Engineer: The target is a bacterial hemoglobin: MRELAPEDEIYARIGEEGFARLVAAFYRRVFDDDILGPMYPRHDMAGAEARLRDFLVGRFGGPQRYIAQRGHPRLRARHMPFKLDLRARDRWVALMEAALAEVQLEPGSAATLRGFFADTATFLMNSG

The starting minibinder is: MTEFQENVVELLREALKENKSARAMADALGMLWAEGLIDEEEIDEYERIVREELRGVFEEYGEEREERVKEAFSLLRRWLS

Predicted complex (target, then binder):
């Protein structure tokens, strides 16, 4: 039976460092990926990494951290395709699963995060 | 309304028809923010557009659906504050 960590306890269990390691491992893989890599601006990968890290920290019981994202132009968003197809979604999940496997977080926390990423990726693919 | 805004409206329309929770919708919107596809400054405008465009869903499925949209944006704002 899989034991799921409560969402609000994950920060206490894995800390800032745990989220930082997970997100870094994920984006390192995204950078080299033949499907997802082209969807991200190469010069802004550090910004994307920081935003995802800070979002997850706040979402899973950590401090509410705001990183100023005022420099992200809408034109750049229009040059990154939002409409993820099944291949992009499957790859996104696969790379996140590989990142989770690499960083070896506390198992209950990893299980909860795995479910969150799978559910969210599926949700985002529903529009088109 | 931009094409991306239309996509977000459709994302949430389908979510409400599938009876998804406010938290599920907030999680998706938060990931869009994290990926740089929605700026924090745009969140109020997105809520306005979504509530306006989904009026038919609220009429058909009940006021509770609009409350769920409002809760989703409230959760998102709290996480990003």
């Amino acid at each position: 039976m899989r034991e799921l960590a409560p969402e609000d306890e994950i920060y206490a269990r894995i800390g800032e460092e745990g989220f930082a390691r997970l997100v870094a491992a994920f984006y390192r893989r995204v950078f080299d990926d033949d499907i997802l890599g082209p969807m991200y601006p190469r010069h802004d990968m550090a910004g994307a990494e920081a935003r995802l890290r800070d979002f997850l920290v706040g979402r899973f019981g950590g401090p509410q951290r705001y990183i100023a994202q005022r420099g992200h132009p809408r034109l750049r968003a229009r040059h990154m395709p939002f409409k993820l197809d099944l291949r992009a979604r499957d790859r996104w999940v696969a790379l996140m699963e590989a990142a989770l496997a690499e960083v070896q977080l506390e198992p209950g926390s990893a299980a909860t995060l795995r479910g969150f990423f799978a559910d969210t990726a599926t949700f985002l693919m529903n529009s088109g | 309304m931009t094409e991306f805004q239309e996509n977000v409206v459709e994302l949430l329309r389908e979510a409400l028809k599938e009876n998804k929770s406010a938290r599920a919708m907030a999680d998706a919107l938060g990931m869009l923010w994290a990926e740089g596809l929605i700026d924090e400054e745009e969140i109020d405008e997105y809520e306005r557009i979504v509530r306006e465009e989904l009026r038919g869903v609220f009429e058909e499925y009940g006021e509770e659906r609009e409350e769920r949209v409002k809760e989703a944006f409230s959760l998102l704002r709290r996480w990003l504050s």

Analyst: All structures and binding outcomes here are computed predictions, not measurements.

Engineer: The first trial is M25V/W33D. Binder M25 rests against target F123, and binder W33 against target R51 and F55. Is this favourable for binding?

Analyst: Unfavourable, by prediction. No reliable pose emerges; both changes shrink nonpolar side chains, but neither can be blamed alone.

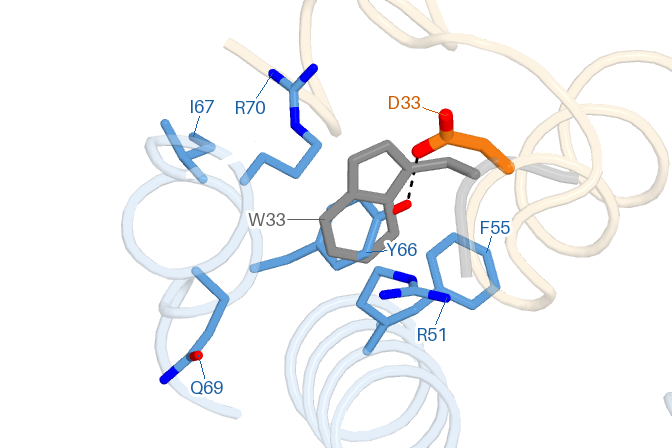
W33D, with the old side chain gray, the new one orange, and target residues including R51 and F55 blue. Throughout, dashed lines are the polar contacts of just the one model drawn; the description keeps to bonds found in a majority of the models.

Engineer: In F4L/G30F, F4 touches target F82, while G30 grazes target F55. Is binding increased, decreased or unchanged?

Analyst: Predicted binding is greatly decreased. Without a trustworthy pose, contacts cannot explain why.

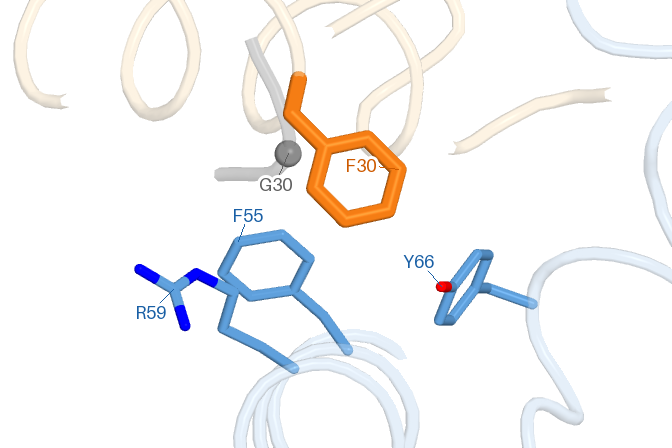
G30F with target F55, R59 and Y66.

Engineer: Will G30K alone, beside target F55, bind worse?

Analyst: Yes, far worse in the model, with no dependable placement. Lysine may not fit there.

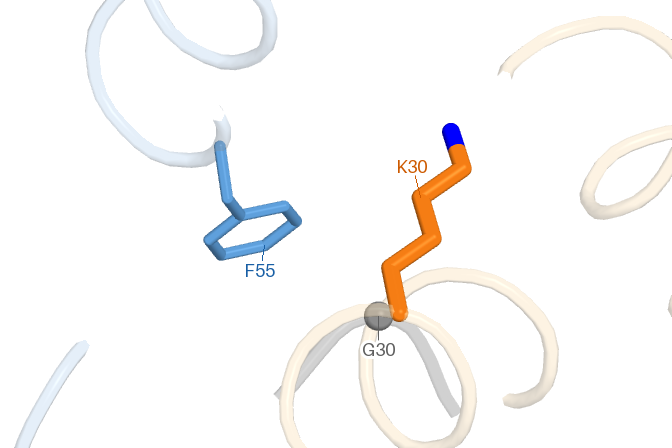
G30K with target F55.

Engineer: Is G30P, at that same glycine, favourable or unfavourable?

Analyst: Strongly unfavourable by prediction, and the pose is uncertain. Proline can disrupt helix 2, but crowding by target F55 would explain all three replacements.

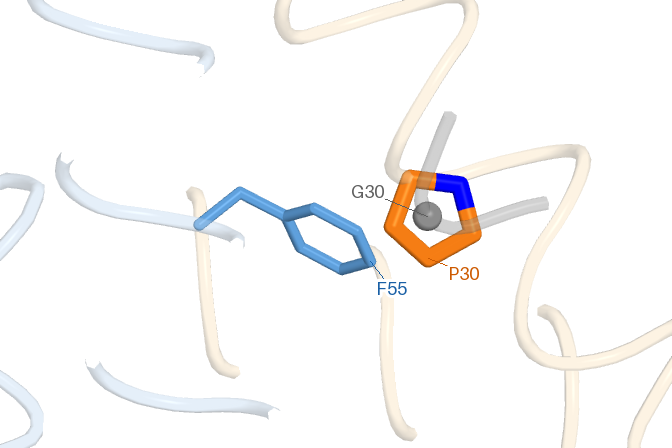
G30P with target F55.

Engineer: F4W/L11N replaces F4, on target F82, and L11, on target F123 and L124. How does binding change?

Analyst: It is predicted to decrease. W4 still meets target F82, and N11 touches target F123 and hydrogen-bonds to target S127, but binder N7, A24 and L32 lose contacts. Added bulk or a polar group on a greasy patch could be responsible.

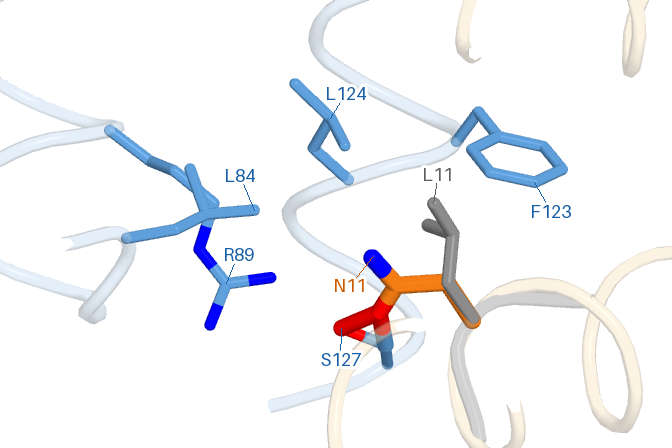
L11N, with the old binder overlaid on the new pose, near target F123, L124 and S127.

Engineer: Binder A34 nestles against target R51 and L52, with a backbone hydrogen bond to that arginine. Will A34E bind worse?

Analyst: Yes, much worse is the expectation. No pose is convincing; glutamate is probably too large for this spot.

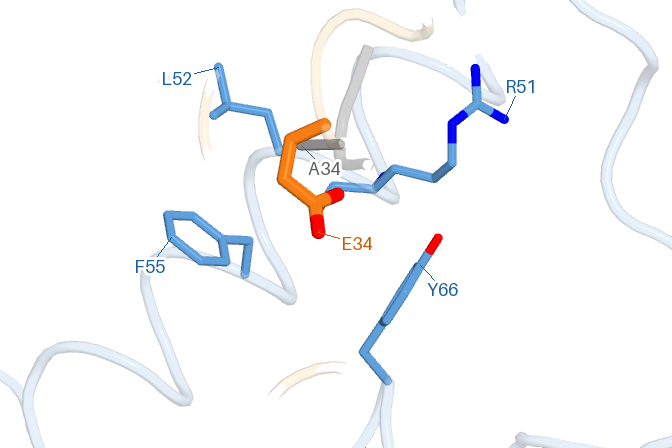
A34E with target R51, L52 and F55.

Engineer: Binder N7, in helix 1, touches target F82. Is N7Y favourable?

Analyst: Favourable, by prediction, so it becomes the current lead. Y7 lies against target M80 and S127 and hydrogen-bonds to the backbone of target L124. Tyrosine plausibly combines reach, packing surface and a polar tip.

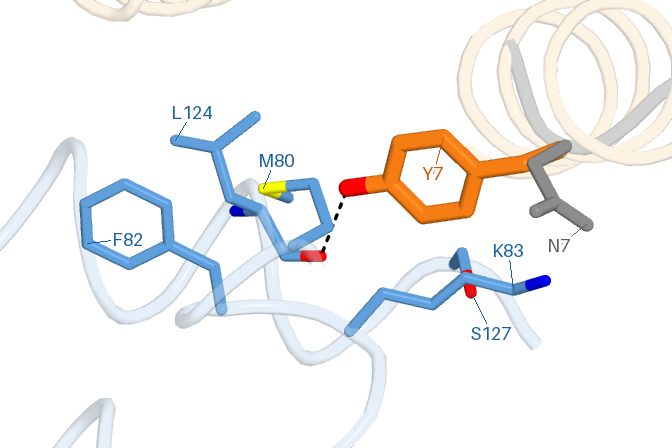
N7Y with target M80, F82, L124 and S127.

Engineer: Binder loop residue D39 contacts target R74. How would you classify D39P?

Analyst: Predicted binding is essentially unchanged, so the change is not kept. P39 touches target R76 instead, perhaps an even trade.

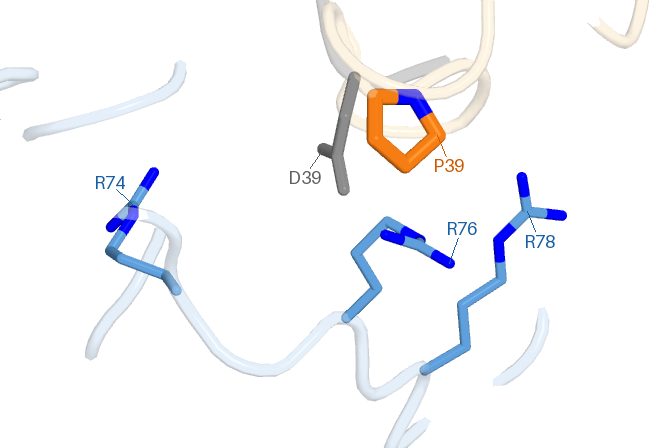
D39P with target R74, R76 and R78.

Engineer: Binder E10 only brushes target S127. Will E10H bind worse?

Analyst: No, about equally in the model, and the current lead stays. H10 hydrogen-bonds to the backbone of target N126, S127 and G128, but bonds to a chain's end may be worth little.

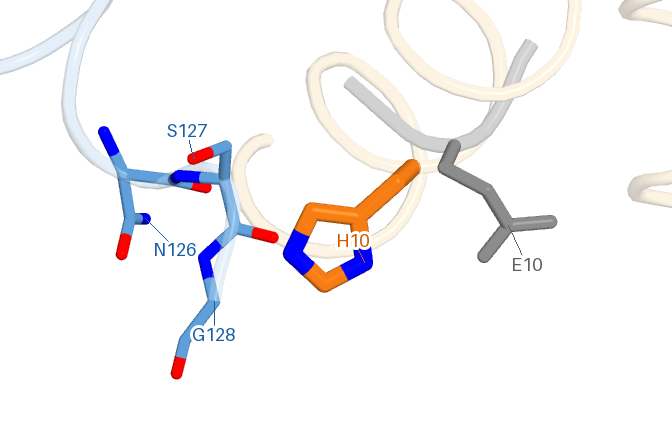
E10H with target N126, S127 and G128.

Engineer: Is A34E favourable on the current lead, where A34 still meets target R51 and L52?

Analyst: Strongly unfavourable again, by prediction, with no reliable pose. Having Y7 does not rescue it.

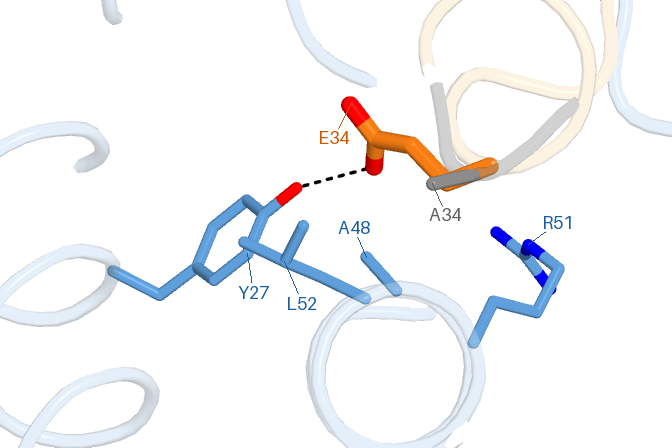
A34E with target Y27, A48, R51 and L52.

Engineer: Y7F removes the hydroxyl from the tyrosine contacting target M80, S127 and the L124 backbone. What happens to binding?

Analyst: It is computed to decrease. F7 touches target L84 and S127 without the hydrogen bond, suggesting the hydroxyl matters.

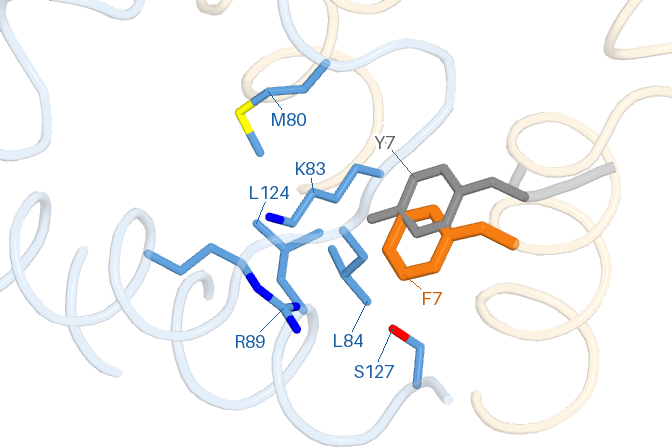
Y7F with target M80, L84, L124 and S127.

Engineer: Binder D27, in helix 2, forms a salt bridge with target R59 and touches target F116. Will D27V bind worse?

Analyst: Yes, far worse, as modelled. V27 contacts target R59, F116 and T120, but packing apparently cannot replace the charge pair.

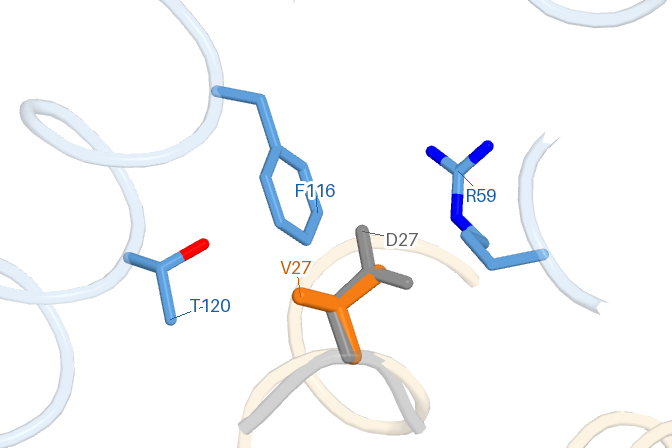
D27V with target R59, F116 and T120.

Engineer: Binder A24 sits against target F123. Is A24V favourable?

Analyst: Unfavourable, by prediction. V24 keeps that contact, but binder K20 loses target F123 and binder E35 loses its packing against target Y40. The branched side chain may nudge the helix away.

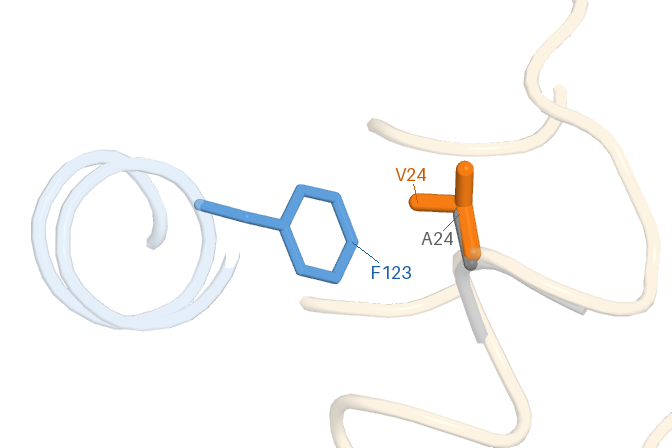
A24V with target F123.

Engineer: In F4G/D39P, F4 now just grazes target M80, and D39 touches target R74. Does binding rise, fall or hold?

Analyst: It is predicted to rise, and both changes join Y7 in the current lead. Neither new residue holds a steady contact, but binder R23 gains a salt bridge with target E7, and binder W79 reaches target G58. D39P alone looked neutral, so F4G or the combination probably lets the binder settle differently.

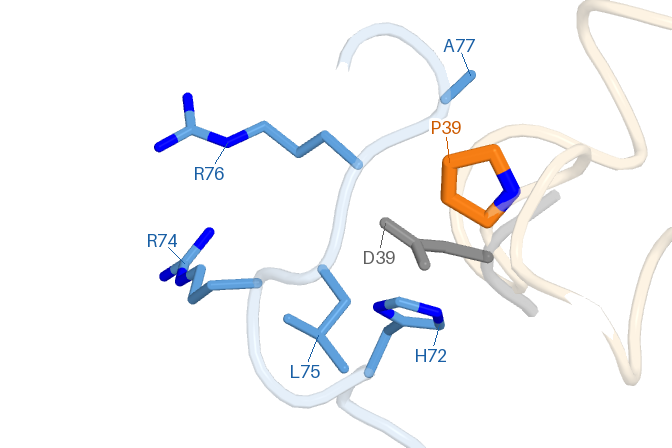
D39P with target R74, R76 and A77.

Engineer: D27W replaces the aspartate that pairs with target R59 and touches target F116. Will it bind worse?

Analyst: Yes, the prediction is far worse, with no credible pose. As with valine, losing the charge is a likely cause.

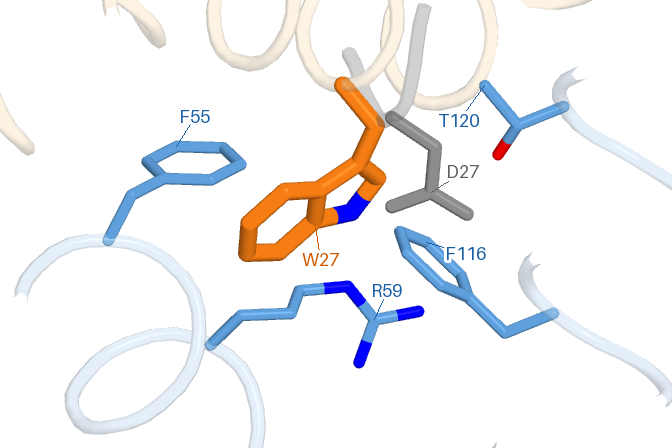
D27W with target F55, R59 and F116.

Engineer: Is A34Y favourable, replacing the alanine against target R51 and L52?

Analyst: Strongly unfavourable in the model. Y34 keeps those contacts and hydrogen-bonds to target W92, yet binder M31 loses target L52 and F55, and binder W79 loses target G58. Like glutamate, tyrosine seems too big.

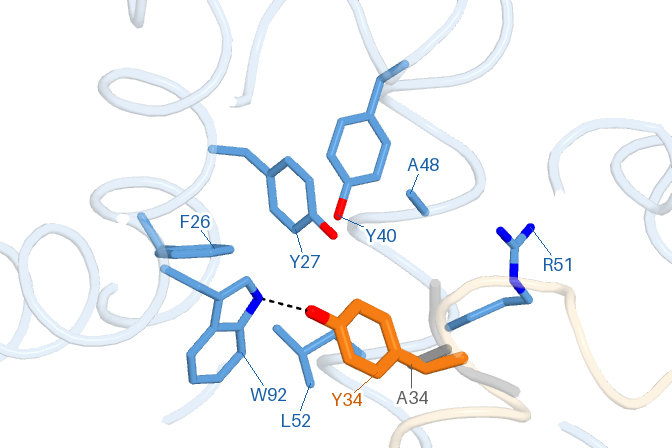
A34Y with target R51, L52 and W92.

Engineer: Binder W33 leans on target R51 and F55. How would you classify W33Y?

Analyst: Predicted binding is increased, making this the current lead. Y33 keeps both contacts and adds a backbone hydrogen bond to target R51, while binder L80 reaches target F55. A smaller aromatic ring may allow closer seating.

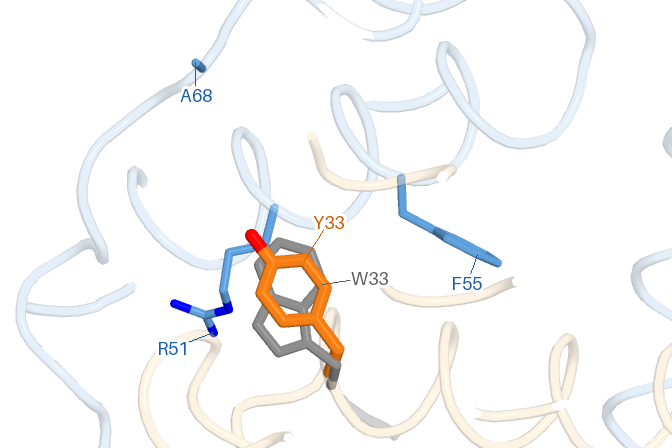
W33Y with target R51, F55 and A68.

Engineer: In R23S/Y33W, R23 pairs with target E7 but lies near the like-charged target R59, and Y33 engages target R51 and F55. Will this bind worse?

Analyst: Yes, far worse by prediction. S23 loses the salt bridge, W33 lacks the backbone bond, and binder W79 and L80 lose contacts. The drop exceeds the earlier gain from W33Y, suggesting R23S also hurts.

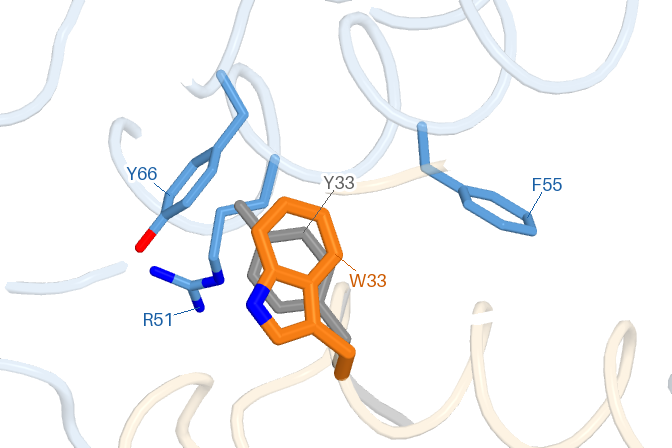
Y33W with target R51, F55 and Y66.

Engineer: Binder W79, in helix 4, covers target F55, G58 and R59. Is W79L favourable?

Analyst: Unfavourable, as computed. L79 touches the same residues, but binder R23 loses its salt bridge, and binder L11 and M31 lose target S127 and F116 respectively. The larger ring may steady the binder's orientation.

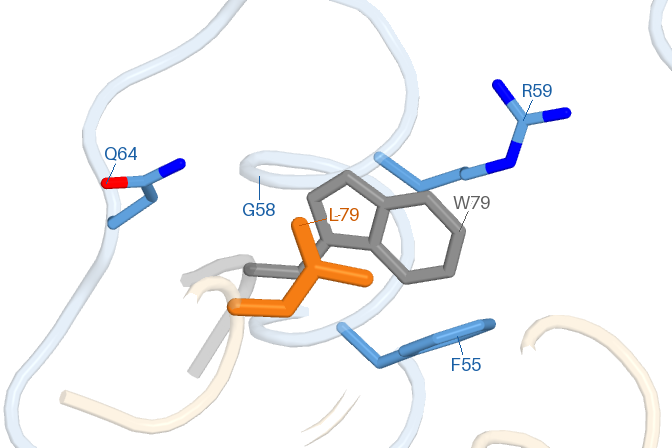
W79L with target F55, G58 and R59.

Engineer: Which design ranks highest overall?

Analyst: F4G/N7Y/W33Y/D39P, with a confidently modelled interface and far better predicted binding than the start: MTEGQEYVVELLREALKENKSARAMADALGMLYAEGLIPEEEIDEYERIVREELRGVFEEYGEEREERVKEAFSLLRRWLS

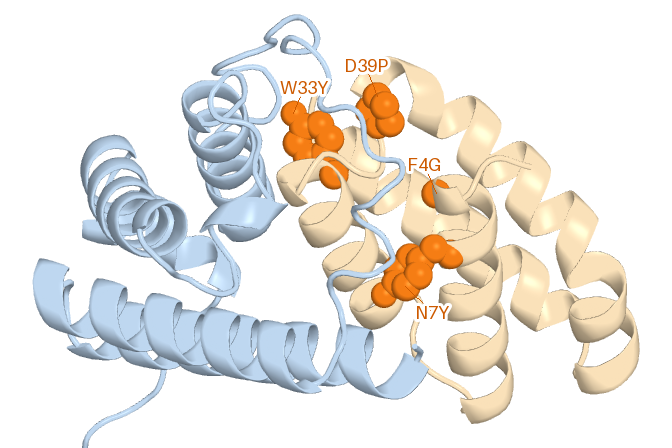
The final complex, with the target pale blue, the binder pale orange, and side chains differing from the start as orange spheres.

Engineer: What does this target want from a binder?

Analyst: The predictions favour an interface centred on helix 2. Binder M31 lies among target L52, F55, W92 and F116, while binder L11 and A28 cover target F123 and L124. Around that nonpolar core, they favour complementary charges: aspartate at 27 for target R59, and probably arginine at 23 for target E7. Tyrosine at 33 and tryptophan at 79 suit the surface around target F55. Tyrosine also suits position 7, although the final model shows it only against target L84, leaving its hydrogen bond uncertain.

They favour keeping binder A24, G30 and A34 small. Avoid bulk there, avoid removing the charge at 27, and do not assume that an extra hydrogen bond improves predicted binding.